# Mutating a minibinder against a bacterial CBS domain-containing protein

A tryptophan in a loop marks one edge of the site on this target, a bacterial CBS domain-containing protein. Nearby lie a histidine and a stretch of helical surface rich in leucine, valine and methionine, with charged residues around the rim.

Target sequence: MKKMTAQDIMNKNIIVVPQNWTITELARFFLEKAITGAPVADREGKLVGVVSLMDIARYESYSARKAKPEKTHHYYLHGWEDAMDSDDMRAFHVEDYPDTTVEQIMTPMIFKVPAEMAIPDVARMMVMGRIHRVLVVDEDKPVGIITTMDLLKLLY

Starting binder, 90 residues: DDIFDDIDFDNDEDIIRTIDILLVYVIAKKLDNENGDDDDEVKELMRRLLKIVKRAFKKFSGKKVSPKRKKEVKKWLSEVIKVLEKRLDD

This is the structural model for those sequences.
Amino acid sequence: MKKMTAQDIMNKNIIVVPQNWTITELARFFLEKAITGAPVADREGKLVGVVSLMDIARYESYSARKAKPEKTHHYYLHGWEDAMDSDDMRAFHVEDYPDTTVEQIMTPMIFKVPAEMAIPDVARMMVMGRIHRVLVVDEDKPVGIITTMDLLKLLY
Amino acid sequence: DDIFDDIDFDNDEDIIRTIDILLVYVIAKKLDNENGDDDDEVKELMRRLLKIVKRAFKKFSGKKVSPKRKKEVKKWLSEVIKVLEKRLDD
């Protein structure tokens, strides 16, 4: 029997943002899509990092920058959780920073797996890293996402 | 390293995140079985996890989260209990 791989269960509907967007454009996009984080790609479509609303908040706030950061980037802490609802997102305001880009605030360290990785290995990586979301890549291009919720479906 | 003992039931976010990872751990152990059966070891892990999730359901305060998030977490914990109970009945 053929072993199940990352590409067999991944969510292919991945939302990727360009590294050269301003953080104002990023914040508006997050509000429009009702999402709180996204992978970042360069002009060639190669995965270069992850970015979240927390990254924007930390850039805008001295107090947030001084707070003890979580060990794991916020993007990887969202497995089953819903995105912030649209009412909460409308209360979110971003100062206008026309020259500050996603690349400047993003986290370039990435938790990723190749599309052909066997699912038990994906699961073990997520447990060891205590991460709830991994990016699936093909030749450094993001092709999907696996969340803990996707893995939980294997128990049903 | 017993990750089943590494949960702070007084921390709502730790409850959510740790249970999610414990479920993935049990899934990984289940998938390592070549024939896909829930053997005695996997069922014991599910029993341990079920006790933890039931305790988490009782202990989750929801004080530091919105009412919508409290409702969603309680619903999620209920669904996890239901899934584990079903697997243990098989």
């Amino acid at each position: 029997m053929k072993k199940m791989t990352a590409q067999d269960i991944m969510n292919k509907n991945i939302i990727v943002v360009p590294q050269n967007w301003t953080i104002t454009e990023l914040a508006r996009f997050f509000l429009e899509k009702a999402i709180t984080g996204a992978p970042v790609a360069d002009r060639e479509g190669k995965l270069v990092g992850v970015v979240s609303l927390m990254d924007i908040a930390r850039y805008e706030s001295y107090s947030a920058r001084k707070a003890k950061p979580e060990k794991t980037h916020h993007y990887y802490l969202h497995g089953w959780e819903d995105a912030m609802d649209s009412d909460d997102m409308r209360a979110f305001h971003v100062e206008d920073y026309p020259d500050t880009t996603v690349e400047q605030i993003m986290t370039p360290m990435i938790f990723k797996v190749p599309a052909e990785m066997a699912i038990p290995d994906v699961a073990r990586m997520m447990v060891m890293g205590r991460i709830h979301r991994v990016l699936v890549v093909d030749e450094d291009k993001p092709v999907g996402i696996i969340t803990t919720m996707d893995l939980l479906k294997l128990l049903y | 390293d017993d990750i089943f003992d590494d949960i702070d039931f007084d921390n709502d976010e730790d409850i959510i995140r740790t249970i999610d990872i414990l479920l993935v751990y049990v899934i990984a152990k289940k998938l390592d079985n070549e024939n896909g059966d829930d053997d005695d070891e996997v069922k014991e892990l599910m029993r341990r996890l079920l006790k933890i999730v039931k305790r988490a359901f009782k202990k989750f305060s929801g004080k530091k989260v919105s009412p919508k998030r409290k409702k969603e977490v309680k619903k999620w914990l209920s669904e996890v209990i239901k899934v584990l109970e079903k697997r243990l009945d098989d």

The binder meets the site mainly through its first and third helices. Helix 1 runs from the target's Trp80 and His132 across Val127 and Thr148 to Leu155, while helix 3 touches the target's Trp80, Met149, Leu155 and Tyr156. All structures and effects described here come from computation, and none is measured by experiment. Every mutation is in the binder, and each mutant is built on and compared with the reference, the best design so far.

## 1. W76M

The binder's Trp76, in helix 3, rests against the target's Trp80 and Met149. With methionine in its place, predicted binding is improved, and this mutant becomes the reference.

Met76 keeps both partners. Further along the helix, the binder's Glu79 gains a hydrogen bond to the target's Tyr156, and its Val83 reaches the target's Leu152. A slimmer, flexible side chain may let helix 3 settle more closely than the rigid indole allows.

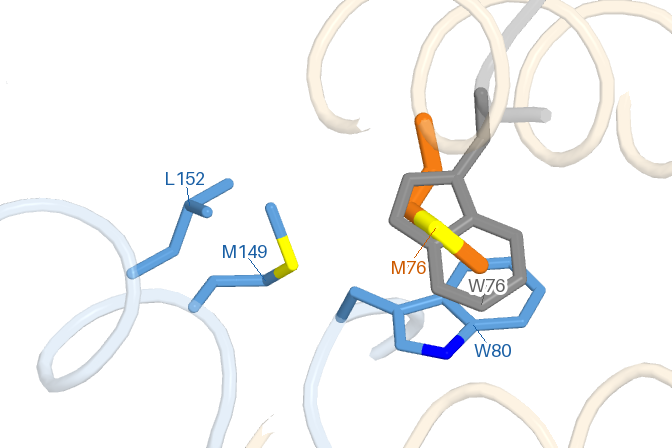
W76M beside the target's Trp80, Met149 and Leu152, with the old side chain in gray, the new one in orange and target residues in blue. Only one of the repeated predictions is pictured each time, with dashes for its possible hydrogen bonds; the discussion ignores those that don't recur across predictions.

## 2. A28Y

Ala28, in the binder's helix 1, only grazes the target's Ala123 and Arg124. The tyrosine mutant ranks worse and is set aside.

The ring makes fuller contact with both residues, and the binder's Val24 reaches the target's Met126. However, the salt bridge from the binder's Asp32 to Arg124 disappears, as does the contact of its Ile21 with the target's Val127. The added bulk probably disturbs the fit on either side.

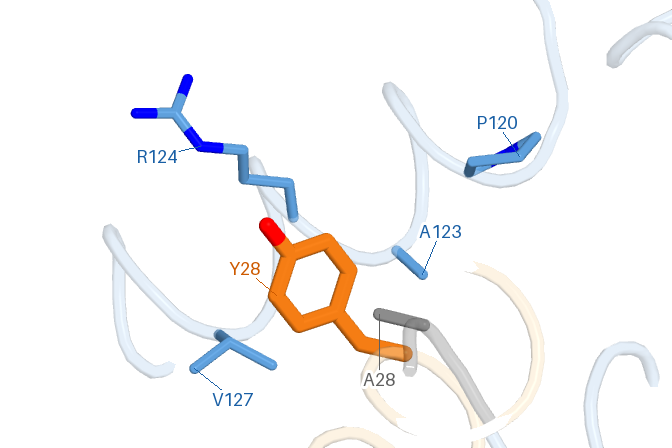
A28Y with the target's Pro120, Ala123, Arg124 and Val127.

## 3. I27L

This mutation swaps the binder's Ile27, which lies against the target's Leu151 and Leu155, for its isomer leucine. Predicted binding is reduced, so the reference keeps isoleucine.

Leu27 holds both contacts and adds the target's Leu154, but the binder's Lys30 leaves Leu155 and its Leu31 leaves the target's Ile119. The binder's Arg17 also trades packing against the target's His132 for a backbone hydrogen bond. Since size and hydrophobicity hardly change, side-chain shape is the likely cause.

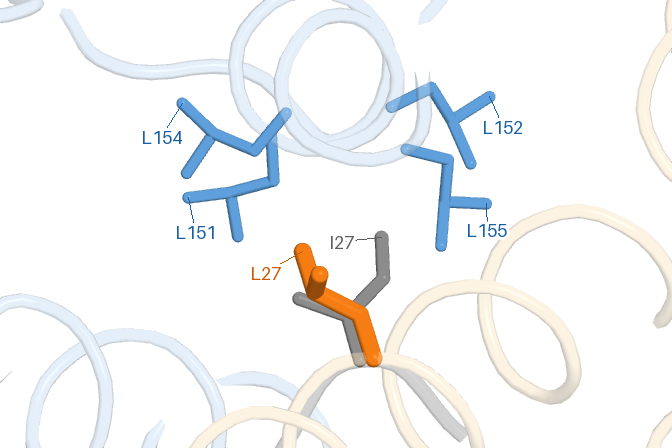
I27L among the target's Leu151, Leu152, Leu154 and Leu155.

## 4. L84F

Late in helix 3, the binder's Leu84 has only a glancing contact with the target's Leu155. Phenylalanine here is expected to hurt and is not kept.

Phe84 does sit against Leu155, but the contacts of helix 1 rearrange. The binder's Leu23 and Val24 pick up the target's Thr148 and Met126, respectively, while its Asp20 loses a hydrogen bond to Thr148 and its Ile21 parts from the target's Val127. The ring may gain its local contact by shifting the neighboring helix.

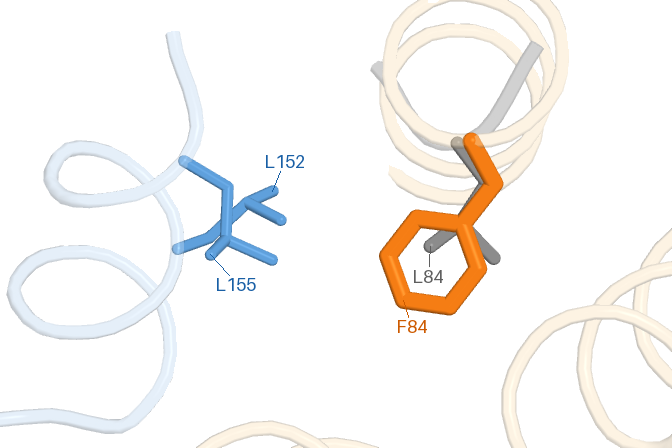
L84F near the target's Leu152 and Leu155.

## 5. L31W, M46I and S66Y

The binder's Leu31, in helix 1, contacts the target's Ile119 and Pro120. Its Met46, in helix 2, brushes the target's Leu155, and its loop residue Ser66 forms a hydrogen bond with the target's Asp85. Changed to tryptophan, isoleucine and tyrosine, respectively, they give a mutant that ranks far lower, and the reference stands.

Trp31 keeps Pro120 but leaves Ile119, reaching the target's Lys2, Met4 and Leu154. Neither Ile46 nor Tyr66 has a stable partner on the target, and the binder's Lys30 loses Leu155. A salt bridge gained between the binder's Asp6 and the target's Arg130 does not make up the difference. The large ring and the lost hydrogen bond are both plausible causes, but their effects cannot be separated.

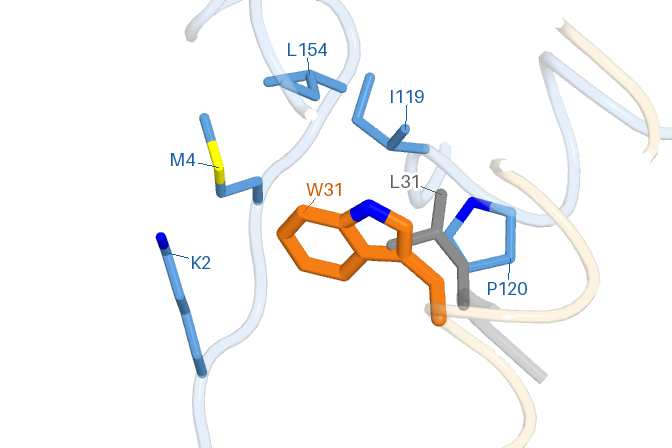
L31W with the target's Lys2, Met4, Ile119, Pro120 and Leu154.

## 6. V83L

Val83 of the binder's helix 3 nestles against the target's Leu152, Leu155 and Tyr156. Lengthening it to leucine is predicted to be damaging, so valine stays.

Leu83 no longer touches Leu152. The binder's Glu79 loses its hydrogen bond to Tyr156, and its Leu31 loses the target's Ile119. The longer side chain may hold this end of the helix away from a surface that valine fits snugly.

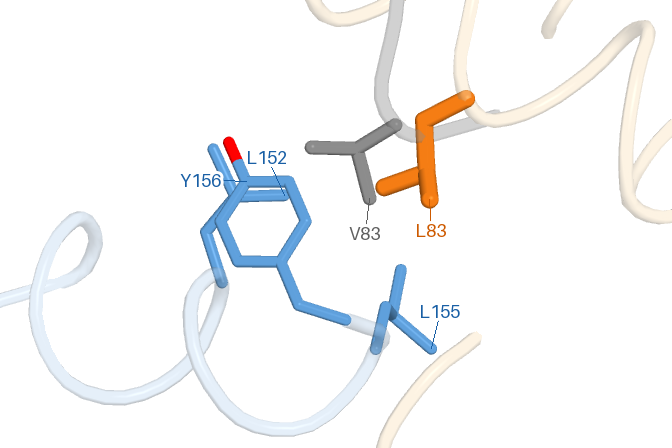
V83L against the target's Leu152, Leu155 and Tyr156.

## 7. L23Q, V24W and V73I

In the middle of helix 1, the binder's Leu23 touches the target's Leu152, and its Val24 is surrounded by the target's Ala123, Val127, Thr148 and Leu151. In helix 3, its Val73 leans on the target's Trp80. The mutant with glutamine, tryptophan and isoleucine at these positions ranks far worse and is dropped.

No reliable bound arrangement is predicted, so there are no new contacts to interpret. Tryptophan may be too large for the enclosed position 24, and glutamine brings a polar group to a leucine contact, but no single mutation can be blamed.

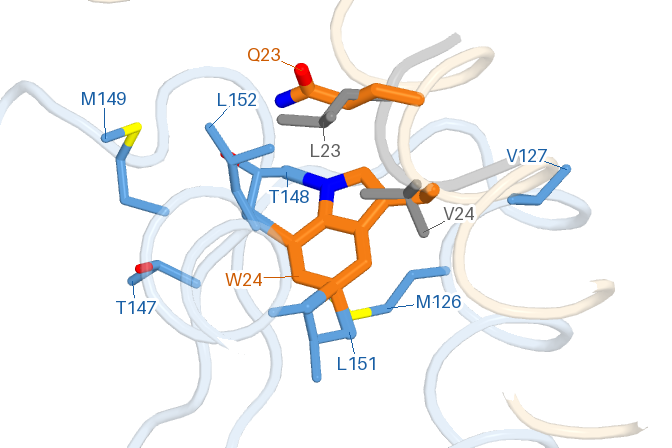
V24W and L23Q with the target's Met126, Val127, Thr147, Thr148, Met149, Leu151 and Leu152.

## 8. I27V

The binder's Ile27, against the target's Leu151 and Leu155, is now shortened by one carbon to valine. The mutant ranks lower, and isoleucine is again retained.

Val27 keeps Leu155 but exchanges Leu151 for the target's Leu154. As with leucine, the binder's Lys30 comes away from Leu155 and its Arg17 changes its hold on the target's His132. The hydrogen bond from the binder's Glu79 to the target's Tyr156 also goes. Taken together, the two substitutions suggest that this spot needs both the length and the branching of isoleucine.

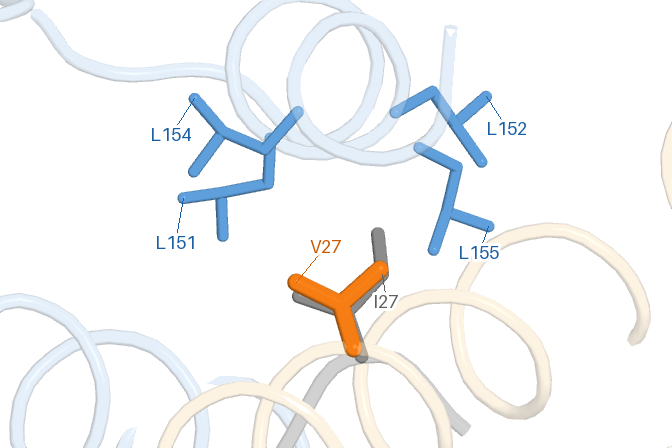
I27V among the target's Leu151, Leu152, Leu154 and Leu155.

## 9. E72N

Glu72, in the binder's helix 3, sits close to the like charge of the target's Glu81. Replacing it with neutral asparagine leaves predicted binding essentially unchanged, and the reference stays as it is.

Asn72 makes only faint contact with the target's Trp80 and Glu81. The repulsion it removes is probably weak, perhaps because flexible charged groups at the rim can turn toward water.

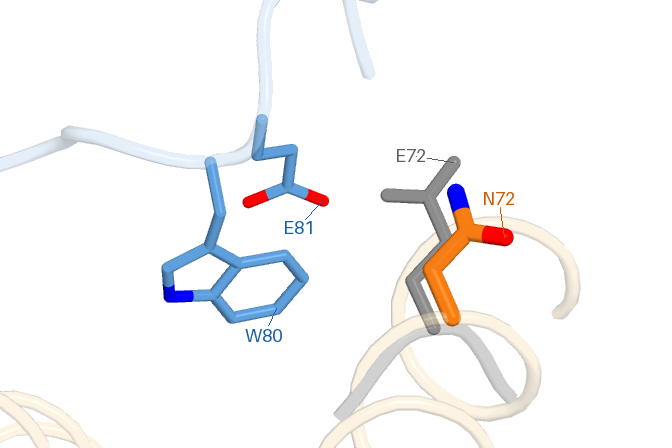
E72N beside the target's Trp80 and Glu81.

## 10. I16L, K30R and R87E

The binder's Ile16 contacts the target's Trp80, while its Lys30 and Arg87 both lie along the target's Leu155. With leucine, arginine and glutamate in these places, predicted binding is reduced, and none of the mutations is carried forward.

Leu16 and Glu87 keep the old partners, but Arg30 only skims Leu155. The binder's Ile21 and Leu31 lose the target's Val127 and Ile119, respectively, although its Val24 gains the target's Met126. Looser packing along helix 1 could explain the result, without showing which mutation causes it.

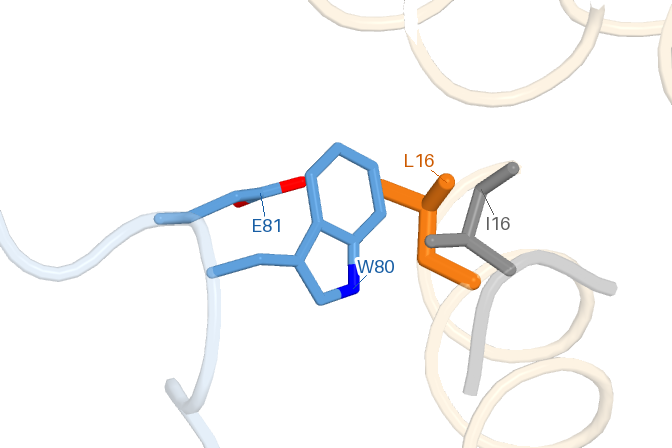
I16L next to the target's Trp80 and Glu81.

## 11. I21T

Ile21, in the binder's helix 1, touches the target's Val127, Arg130 and His132, a partly polar group of neighbors. Threonine is predicted to be advantageous, and this mutant is the new reference.

Thr21 gives up that packing and forms a hydrogen bond with His132. The binder's Asp20 loses its own bond to the histidine, and its Arg17 stops packing against His132 and the target's Leu77. Further along, the binder's Leu23, Val24 and Leu31 gain the target's Thr148, Met126 and Leu154, respectively. A small hydroxyl-bearing side chain seems to suit the histidine and may let the helix seat better.

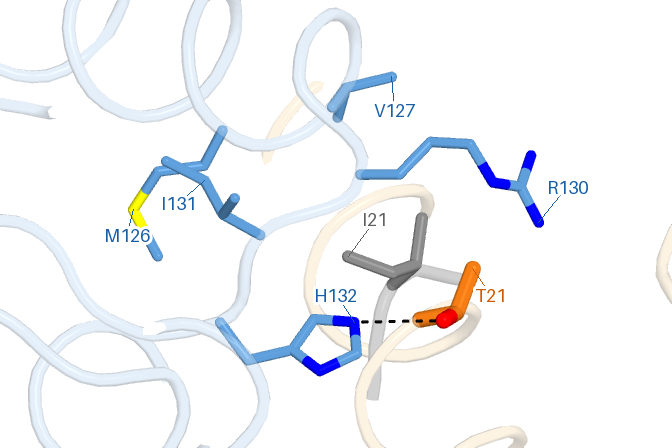
I21T with the target's Met126, Val127, Arg130, Ile131 and His132.

## 12. R17K

The binder's Arg17 forms a salt bridge with the target's Glu70. The lysine mutant ranks about the same, so arginine remains in the reference.

Lys17 makes the same bridge, and the binder's Arg69 gains one to the target's Asp85. Position 17 appears to work with either long, positively charged side chain.

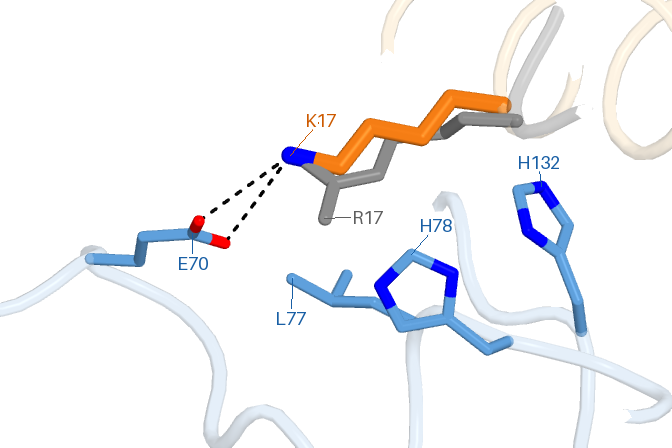
R17K with the target's Glu70, Leu77, His78 and His132.

## 13. I3L

Ile3, in the binder's N-terminal loop, has no lasting contact with the target. Leucine is predicted to be tolerated but brings no clear gain, and it is not adopted.

Leu3 just brushes the target's Arg130. A conservative change so far toward the periphery probably has little to act on.

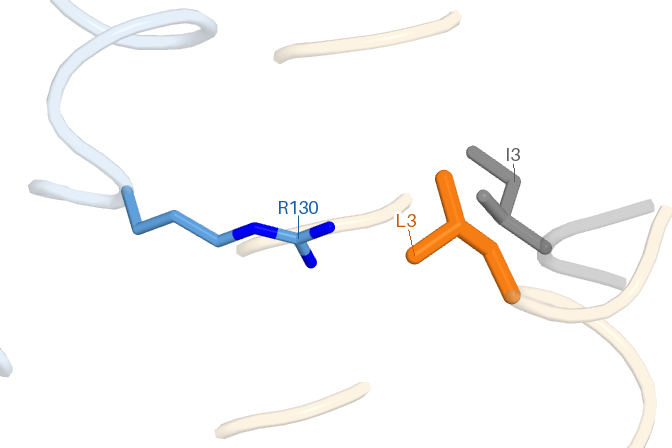
I3L near the target's Arg130.

## 14. D20L, V24N and Y25S

The binder's Asp20 forms a hydrogen bond with the backbone of the target's Gly79 and lies against the target's His132 and Thr148. Its Val24 contacts the target's Met126, Val127, Thr148 and Leu151, and its Tyr25 grazes Val127. Changing them to leucine, asparagine and serine, respectively, is expected to help, and the mutant becomes the reference.

Leu20 covers Gly79, His132 and Thr148. Asn24 keeps only Thr148 of valine's partners, but forms hydrogen bonds with it and with the backbone of the target's Ile131. Ser25 remains marginal. The binder's Arg17 returns to His132, and its Lys68 bonds to the backbone of the target's Ala83. On the other hand, its Met46 leaves the target's Leu155, and its Glu72 nears the like charge of the target's Asp82.

Leucine may spare the cost of shielding a carboxylate from water, while the asparagine amide finds polar partners within the site. These are inferences, since the mutations arrive together.

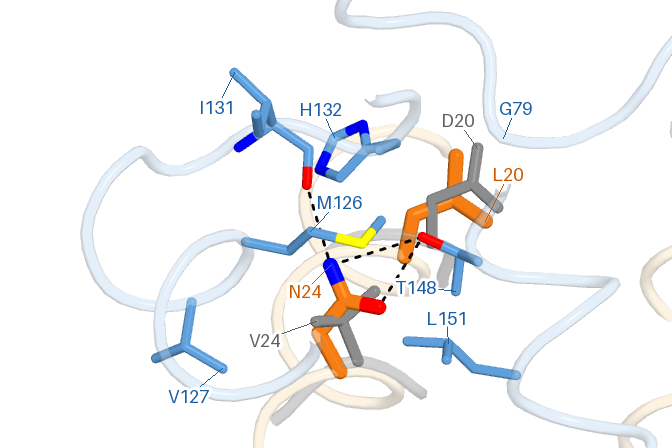
V24N and D20L with the target's Gly79, Met126, Val127, Ile131, His132, Thr148 and Leu151.

## 15. S25Y

The binder's Ser25, in faint contact with the target's Val127, is changed back to tyrosine. Predicted binding is about the same, and the reference keeps serine.

Tyr25 rests on Val127. The binder's Asn24 reaches the target's Met126, its Arg17 adds a backbone hydrogen bond with the target's His132, and its Glu72 no longer sits near the target's Asp82. These changes bring no clear benefit. The reversal suggests that the previous gain comes from D20L, V24N or the two together.

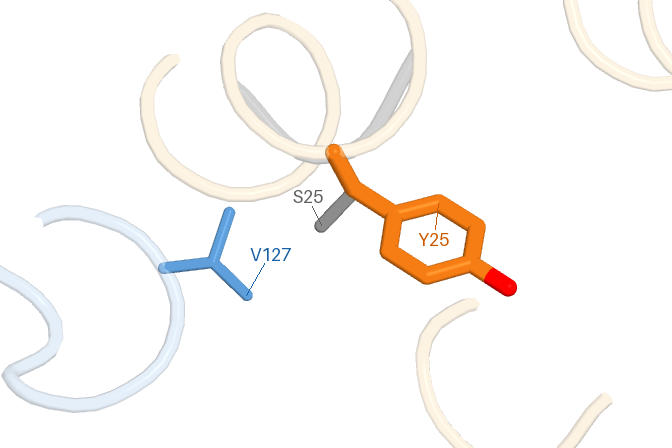
S25Y beside the target's Val127.

## The final design

The best design is mutant 14, which carries D20L, I21T, V24N, Y25S and W76M. It ranks far better than the starting binder, and its interface is predicted with confidence.

Final sequence: DDIFDDIDFDNDEDIIRTILTLLNSVIAKKLDNENGDDDDEVKELMRRLLKIVKRAFKKFSGKKVSPKRKKEVKKMLSEVIKVLEKRLDD

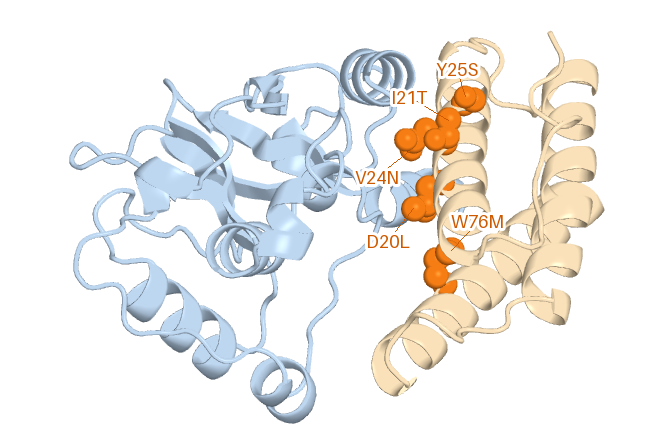
The whole final complex, with the target in pale blue, the binder in pale orange and the side chains that differ from the start as orange spheres.

## What this target wants from a binder

The predictions favor a mostly hydrophobic helix 1 face with a small polar center. Threonine at binder position 21 bonds to the target's His132. Leucine at 20, over the target's Gly79, His132 and Thr148, is favored in combination with asparagine at 24, which bonds to Thr148 and the Ile131 backbone.

On the target's hydrophobic surface, shape appears to matter more than bulk. The predictions prefer isoleucine at binder position 27 against the target's Leu151, Leu152 and Leu155, valine at 83 against Leu152, Leu155 and Tyr156, and methionine at 76 between Trp80 and Met149. The binder's Ile16, Leu23, Leu31 and Val73 extend this packing, though none is tested alone.

At the rim, either arginine or lysine at binder position 17 pairs with the target's Glu70. The best design also keeps the binder's Asp32 paired with the target's Arg124, and its Glu79 bonded to the target's Tyr156. Binder positions 3, 25 and 72 tolerate the substitutions tried.

The predictions argue against tyrosine at binder position 28, phenylalanine at 84, leucine at 83, and leucine or valine at 27. Tryptophan at 24 or 31 is also suspect, although each appears only alongside other mutations. Larger side chains here often gain a local contact while others are lost, so each is best judged by the modelled fit of the whole interface.